# Reshaping a minibinder against a cystatin-B-like protein

Our target is a cystatin-B-like protein from the sucker family, Catostomidae: MDQQQNGGWSVVESATPEVQNICNKVKTQVEAFIPEVAFDHFTAVSFAHQTGKRMNFVIKVDVETSVSVHVMVSAALPGYPEDLKVLRIQYPKSSSDPLQPF

Our starting design is a helical minibinder of 92 residues: MFLEILKRFLENIPLIFEFRQYIRRQEDLTEKQRKVFEEFIDLMVVLKEEGDPEKGAERLVEKFSEFERELDEEKMEEFKEEMAKLLEKYQQ

Backbone model:
């Protein structure tokens, strides 16, 4: 089912409750990349994933009308304690900007 | 043994994620079966957020038993086995 064009990244799919849970847990890390920001809204819209030595997610998160942040998250494999790290972000993005691994 | 598997899922959001992906790739589910499993996984996420894996796993066992009475028992056993396989994949 995965598309082969992004080095093993899945196609972009609509967010699931698990992806929203990930976003909730890393919200503070995302805010740390942006001076003096605290998002009132932090809603996952879509994502793609890749599994290798870690489980990686790229997630489009709506933070206000027509504005999003794109978040790259790296998660530990389940054989290790749960660990979710934000590697990098792209902000601000338009809500219409396509989500791509970065 | 099923209780312990569910407890481990409630300690690890990536396992819950992988199980949902597995369910969504199954092409032979009836509409009712798919709805039931999506609801079960939604409950897993809710219980994960509550932060009590022991109590959450007990609630999941109870809910699973309700589904077994209403659905194909063979199909429900198949999904229990798949959860065990997912856990084993990462614990080996």
């Amino acid at each position: 089912m995965d598309q082969q064009q992004n080095g093993g990244w899945s196609v972009v799919e609509s967010a699931t409750p698990e992806v929203q849970n990930i976003c909730n847990k890393v919200k503070t890390q995302v805010e740390a990349f942006i001076p003096e920001v605290a998002f009132d809204h932090f809603t996952a819209v879509s994502f793609a994933h890749q599994t290798g030595k870690r489980m990686n997610f790229v997630i489009k998160v709506d933070v206000e009308t027509s504005v999003s942040v794109h978040v790259m998250v790296s998660a530990a494999l389940p054989g290790y304690p749960e660990d979710l790290k934000v590697l990098r972000i792209q902000y601000p993005k338009s809500s219409s900007d396509p989500l791509q691994p970065f | 043994m099923f209780l312990e598997i569910l407890k481990r899922f409630l300690e690890n959001i990536p396992l819950i994620f992988e199980f949902r992906q597995y369910i969504r790739r199954q092409e032979d589910l009836t509409e009712k079966q798919r709805k039931v499993f999506e609801e079960f996984i939604d409950l897993m996420v809710v219980l994960k957020e509550e932060g009590d894996p022991e109590k959450g796993a007990e609630r999941l066992v109870e809910k699973f038993s309700e589904f077994e009475r209403e659905l194909d028992e063979e199909k429900m056993e198949e999904f229990k086995e798949e959860m065990a396989k997912l856990l084993e994949k990462y614990q080996q």

The site on the target combines a helix carrying Pro17, Glu18, Asn21 and Lys25, strands carrying Phe47, His49, Met55 and Phe57, and a loop running through Leu77, Pro78 and Glu82. The binder faces it mainly with its second and third helices, and its fifth helix reaches the loop.

Nothing here is measured in a lab: every structure and every outcome is a computed prediction. We compare each candidate with the running best, which at first is the starting design.

## 1. D42N

D42N is expected to hurt badly. Binder Asp42, on the third helix, only grazes target Pro17, yet with asparagine there the complex has no reliable predicted arrangement. The mutation removes a negative charge while keeping nearly the same shape, and that faint contact does not explain so large an effect.

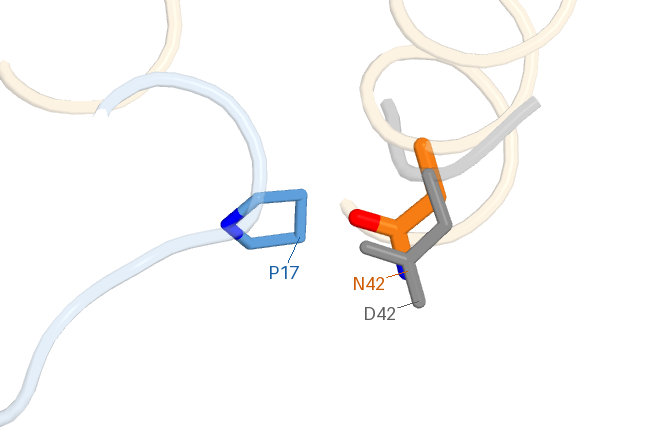
D42N beside target Pro17, with the old side chain in gray, the new one in orange and target residues in blue. Dashes in these pictures mark polar contacts in a single prediction; a bond that most other predictions lack is treated as absent in the text.

## 2. F17Y + Q21R + E49Q

Together, F17Y + Q21R + E49Q are expected to hurt a great deal. Binder Phe17 normally lies against target Glu18, Phe47, His49, Met55 and Phe57. Binder Gln21 skims the edge of that patch, and Glu49 hydrogen-bonds to target Asn21. The candidate has no trustworthy placement. A hydroxyl on a largely nonpolar surface could be costly, but we cannot separate it from the two charge changes.

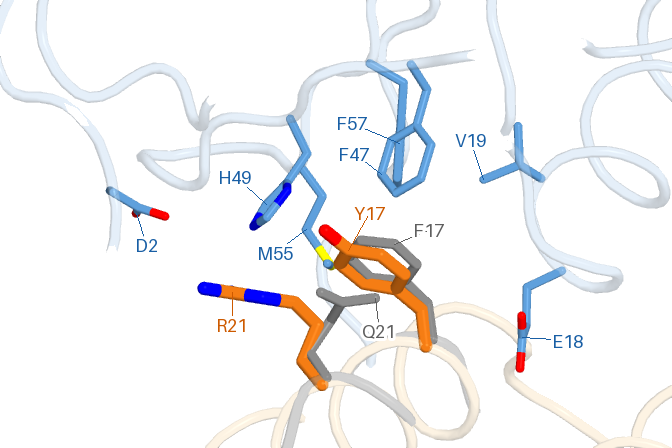
F17Y and Q21R overlaid on the earlier design's pose, near target Glu18, Phe47, His49, Met55 and Phe57.

## 3. V45F

We expect V45F to hurt severely. Binder Val45, on the third helix, rests against Pro17 and Glu18 of the target's helix. With phenylalanine, the prediction cannot settle on a complex. Perhaps a large ring is hard to fit where two helices come so close.

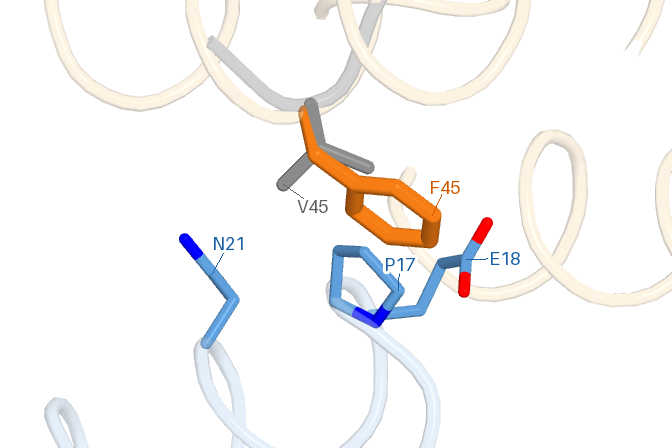
V45F overlaid on the earlier design's pose, beside target Pro17, Glu18 and Asn21.

## 4. V45E

V45E is also expected to hurt badly. It replaces the same valine contact with a carboxylate, and the binder's position becomes uncertain. Target Glu18 is an immediate neighbour, so repulsion between the two acids is a plausible cause.

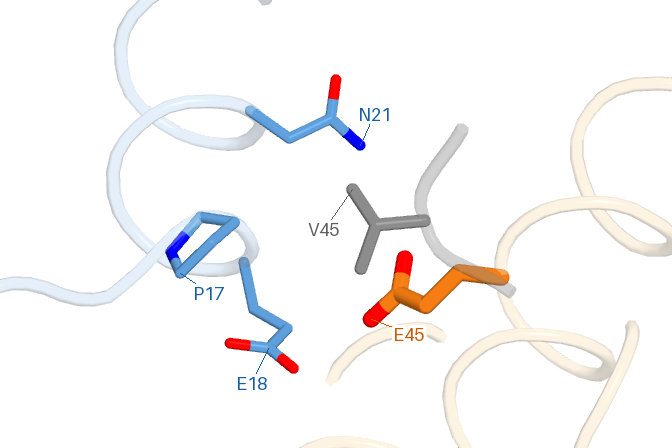
V45E with target Pro17, Glu18 and Asn21.

## 5. R20Q

With R20Q, the expectation is that it hurts greatly. Binder Arg20, on the second helix, lies along target Thr16 and Glu18 and forms a salt bridge with Glu18. Glutamine can still hydrogen-bond, but it is shorter and neutral, and no convincing complex emerges. This suggests that polarity alone is not enough here.

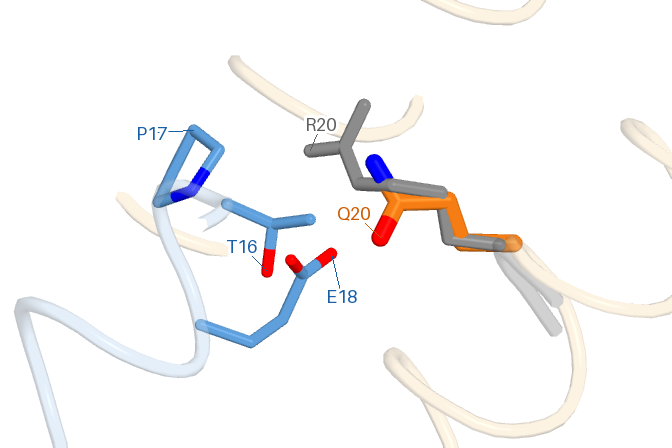
R20Q overlaid on the earlier design's pose, near target Thr16, Pro17 and Glu18.

## 6. R20L

R20L is likewise expected to hurt heavily, and it leaves the binder without a dependable placement. Leucine could stand in for some of arginine's hydrocarbon stem, but it offers nothing to the carboxylate of target Glu18. Both replacements so far point to a need for arginine's charge, its reach, or both.

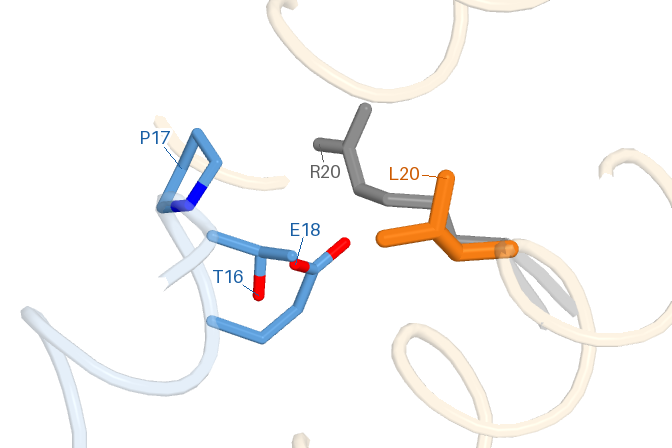
R20L overlaid on the earlier design's pose, near target Thr16, Pro17 and Glu18.

## 7. I13V + P14L + V45N

I13V + P14L + V45N is expected to help, and this candidate becomes the running best. At binder position 13, the smaller valine keeps contact with target Glu18 and Asn21 but lets go of Ile22. Binder Pro14 only brushed the target, whereas Leu14 settles against Met55, Phe57 and Pro78. Binder Asn45 retains valine's contacts with Pro17 and Glu18 and adds a hydrogen bond to Glu18.

Fuller nonpolar packing and a neutral donor beside an acid are both sensible reasons for the gain. The mutations arrive together, however, so none can take the credit alone. All three are carried forward.

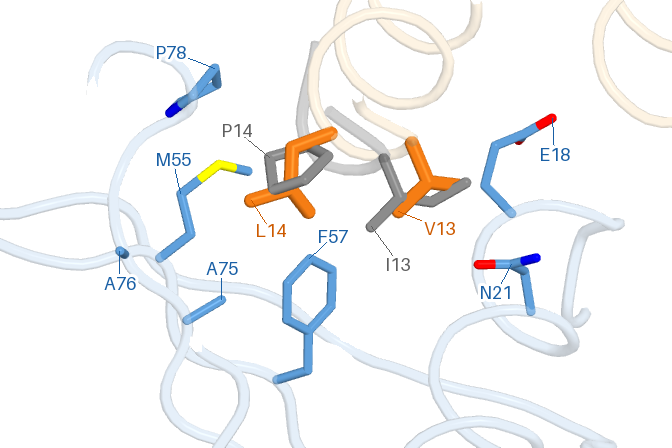
I13V and P14L among target Glu18, Asn21, Met55, Phe57 and Pro78.

## 8. L86E

L86E is expected to make little difference. Binder position 86, on the fifth helix, has no persistent contact with the target as either leucine or glutamate, which may be why such a sharp chemical change is tolerated. We keep Leu86.

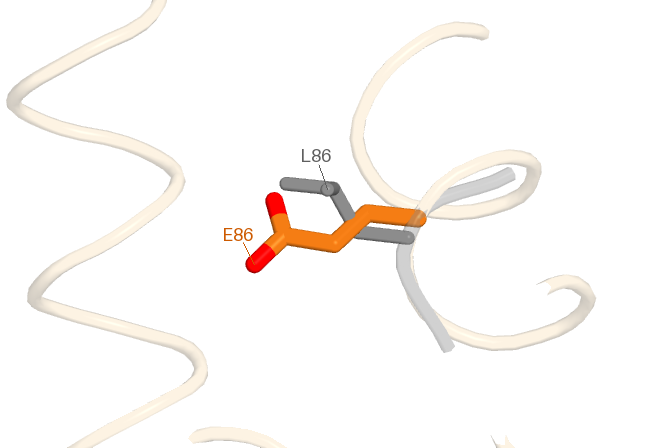
L86E, with no target residue close enough to be drawn.

## 9. N45Y

N45Y is expected to hurt. Tyrosine still touches target Pro17 and Glu18, but its hydrogen bond goes to Asn21 instead of Glu18. Elsewhere, binder Arg20 stops packing against Glu18, and binder Asn12 loses its hydrogen bond to the backbone of target Pro78. As with phenylalanine earlier, the ring may be too bulky, reaching farther at the expense of its neighbours. Asn45 stays.

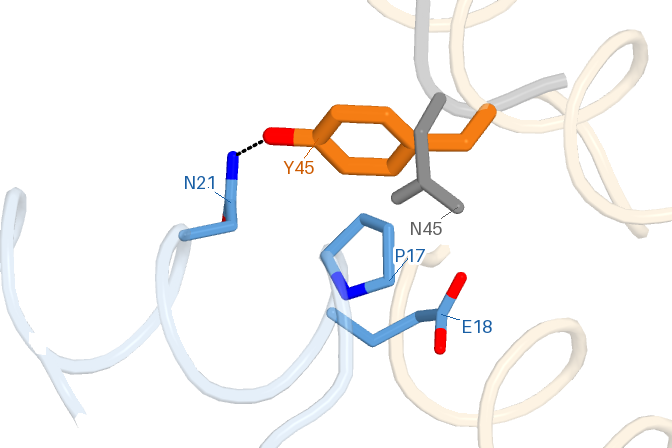
N45Y beside target Pro17, Glu18 and Asn21.

## 10. L15V + F17Y + N45S

We expect L15V + F17Y + N45S to hurt badly. Shortening binder Leu15 removes its contact with target Pro78, and binder Asn12 and Leu14 lose that proline too. Tyr17 gains a hydrogen bond to target His49 but gives up Met55. Ser45 still hydrogen-bonds to Glu18, though it no longer packs against it, and binder Glu49 gains a bond to target Asn24.

The new hydrogen bonds apparently cannot make up for the lost packing. F17Y has now appeared in two poor candidates, but never by itself.

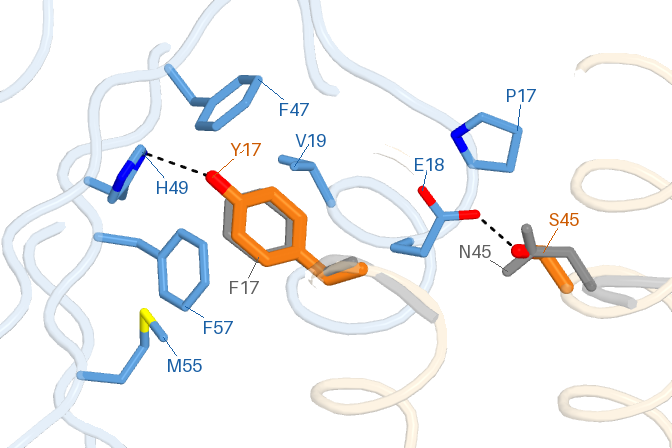
F17Y and N45S with target Pro17, Glu18, Phe47, His49, Met55 and Phe57.

## 11. R24V + I41K + N45G

R24V + I41K + N45G is expected to hurt severely, and the resulting complex is too uncertain to read. Valine cannot make the salt bridge from binder Arg24 to target Glu13. Lysine puts a charge where binder Ile41 just brushed Glu18. Glycine removes the side chain of Asn45 that bonded to Glu18, and it may loosen the helix as well. Any of these could contribute.

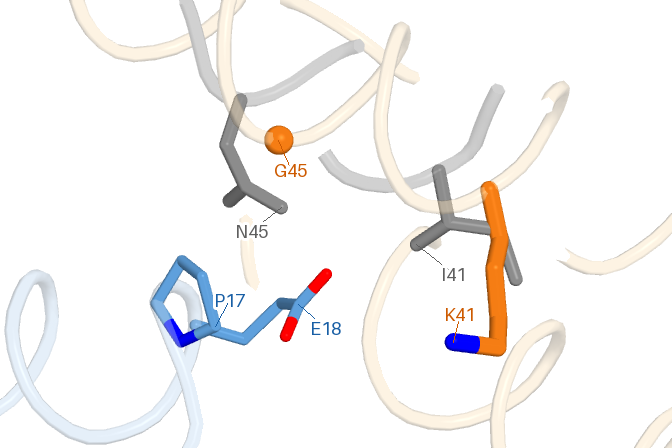
N45G and I41K near target Pro17 and Glu18.

## 12. T30S

T30S should neither help nor hurt appreciably. It trims a methyl group from a binder loop and keeps the hydroxyl, and neither residue stays in contact with the target. The running best is unchanged.

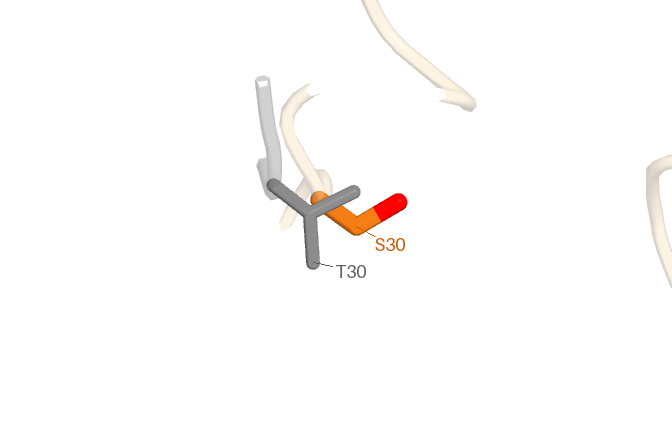
T30S, with no target residue near enough to appear.

## 13. I16F

I16F is expected to hurt. Binder position 16 touches target Glu18 with either side chain, so the ring finds no new partner. Meanwhile, binder Asn12 and Val13 pick up packing against target Glu82, Asn12 loses Pro78, and binder Leu14 comes away from Met55. The extra bulk may be shifting the start of the second helix, and we keep isoleucine.

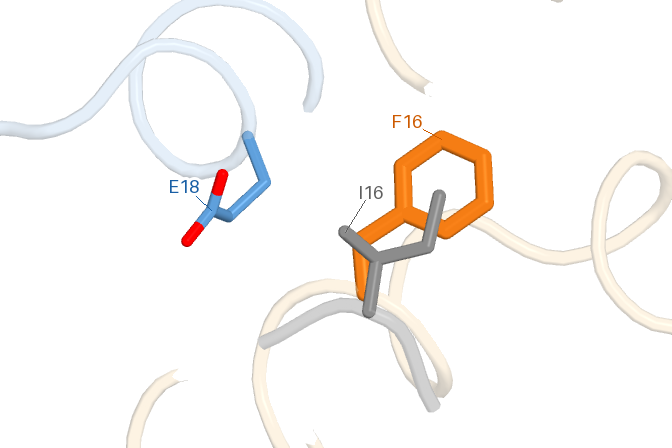
I16F beside target Glu18.

## 14. E18R + R20E + I41V

The combination E18R + R20E + I41V is expected to hurt greatly. Binder Glu18 only skims target Thr51 and Met55, and binder Ile41 only skims the target's own Glu18. Binder Arg20 has the salt bridge to that target glutamate, so reversing its charge would set acid against acid. No reliable complex is predicted. R20E is the natural suspect, given the earlier mutations there, although it is not isolated.

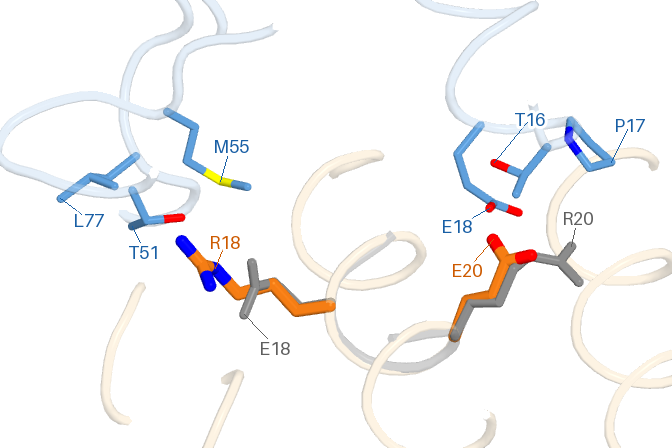
R20E and E18R overlaid on the earlier design's pose, near target Thr16, Glu18, Thr51 and Met55.

## 15. N12P + R20E + Q92M

For N12P + R20E + Q92M, we again expect the mutations to hurt badly. Binder Asn12, in a loop, rests on target Pro78 and hydrogen-bonds to its backbone, and proline has no donor to offer. The binder's terminal Gln92 lies against target Tyr80. With both changed and the Arg20 salt bridge removed, the binder's placement is unresolved. The charge reversal may be enough, but the other two remain possible causes.

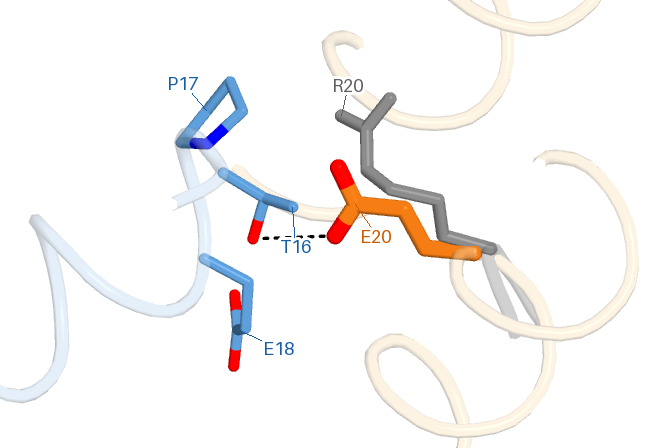
R20E near target Thr16, Pro17 and Glu18.

## 16. Y90F

Y90F is expected to help. Binder Tyr90, on the fifth helix, packs against target Leu77 and Pro78 and makes a backbone-to-backbone hydrogen bond with Gly79. Phenylalanine instead lies against Met55 and Leu77. Losing the hydroxyl probably lets the ring sit more comfortably between these nonpolar side chains.

Binder Asn12 loses its hydrogen bond to Pro78 here too, so that loss is unlikely to explain the earlier setbacks on its own. We carry Phe90 into the new running best.

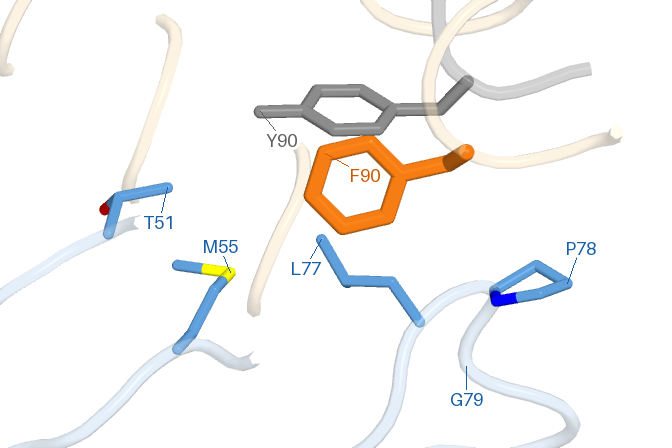
Y90F among target Thr51, Met55, Leu77, Pro78 and Gly79.

## 17. F9P

F9P is expected to hurt a great deal. Binder position 9 has no lasting target contact before or after, but it sits in the first helix, where proline can break backbone hydrogen bonding. Binder Val13 gains contacts with target Ile22 and Lys25, while Leu14 loses Met55. The likely effect is indirect, with a disturbed helix misplacing the interface residues that follow it.

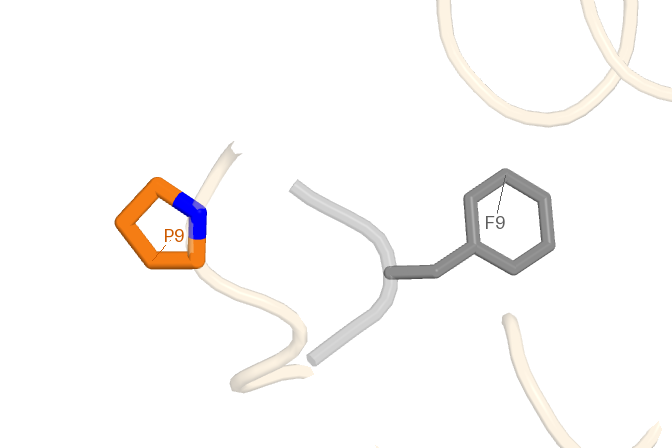
F9P with the old binder overlaid on the new pose, and no target residue close enough to be drawn.

## 18. Q91Y

Q91Y is expected to leave things about where they are. Binder Gln91 just brushes target Pro78, while tyrosine packs against Pro78 and Gly79. Elsewhere, binder Val13 loses its backbone hydrogen bond to target Glu82, and Phe17 loses contact with Val19. The gains and losses may cancel, and we retain glutamine.

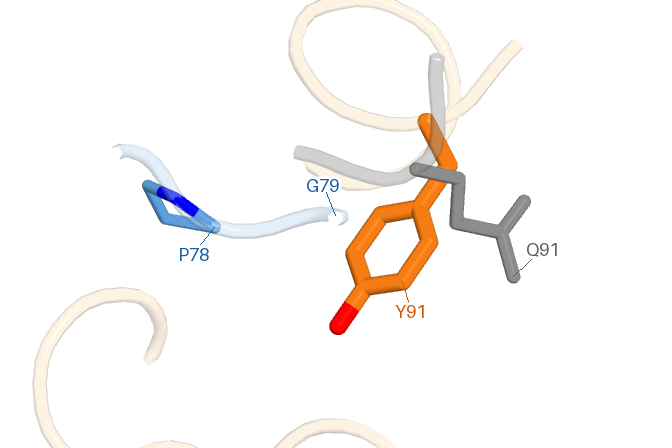
Q91Y beside target Pro78 and Gly79.

## 19. D42N + K85E + F90Y

D42N + K85E + F90Y is expected to hurt. Binder position 42 still only grazes target Pro17, and position 85 has no persistent target contact with either charge. The restored Tyr90 returns to Leu77 and Pro78 and abandons Met55. That fits our earlier comparison of the two rings, although D42N is also unfavorable by itself in the starting design, so the cost may be shared. We keep none of the three.

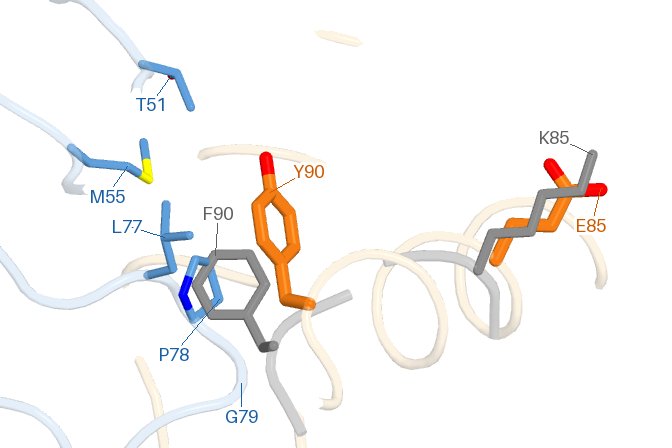
F90Y and K85E, with target Thr51, Met55, Leu77, Pro78 and Gly79.

## What this target wants from a binder

The best design overall is candidate 16, which carries I13V + P14L + V45N + Y90F. Its interface is modelled with confidence, and it is predicted to be far better than the start.

Here is its sequence: MFLEILKRFLENVLLIFEFRQYIRRQEDLTEKQRKVFEEFIDLMNVLKEEGDPEKGAERLVEKFSEFERELDEEKMEEFKEEMAKLLEKFQQ

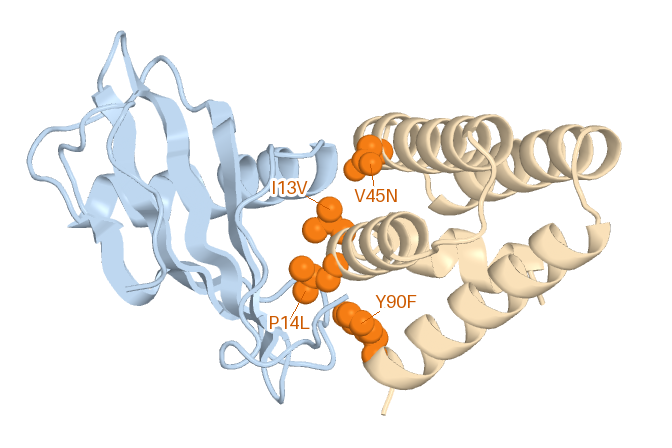
The whole final complex, with the target in pale blue, the binder in pale orange and the side chains that differ from the start as orange spheres.

The predictions favor nonpolar side chains over the target's strands, especially around Met55. Binder Leu14 covers Met55, Phe57 and Leu84, and Phe17 spans Val19, Phe47, His49, Met55 and Phe57. At position 90, phenylalanine is preferred to tyrosine and joins Met55 to Leu77.

Around target Glu18, they favor arginine at binder position 20 for the salt bridge and a compact, neutral residue at 45, where asparagine supplies a hydrogen bond. Aliphatic Val13 and Ile16 pack alongside. Around the rim, binder Arg24 pairs with target Glu13, Lys48 with Glu82 and Glu49 with Asn21, though none of these pairs is tested alone.

The predictions argue against replacing Arg20, against a ring or an acid at 45, against a ring at 16 and against proline at 9 in the first helix. They also favor keeping Asp42, for reasons its contacts do not reveal. Extra contacts and hydrogen bonds are not enough in themselves: the favored design covers the nonpolar patch while keeping its partners for target Glu18 in place.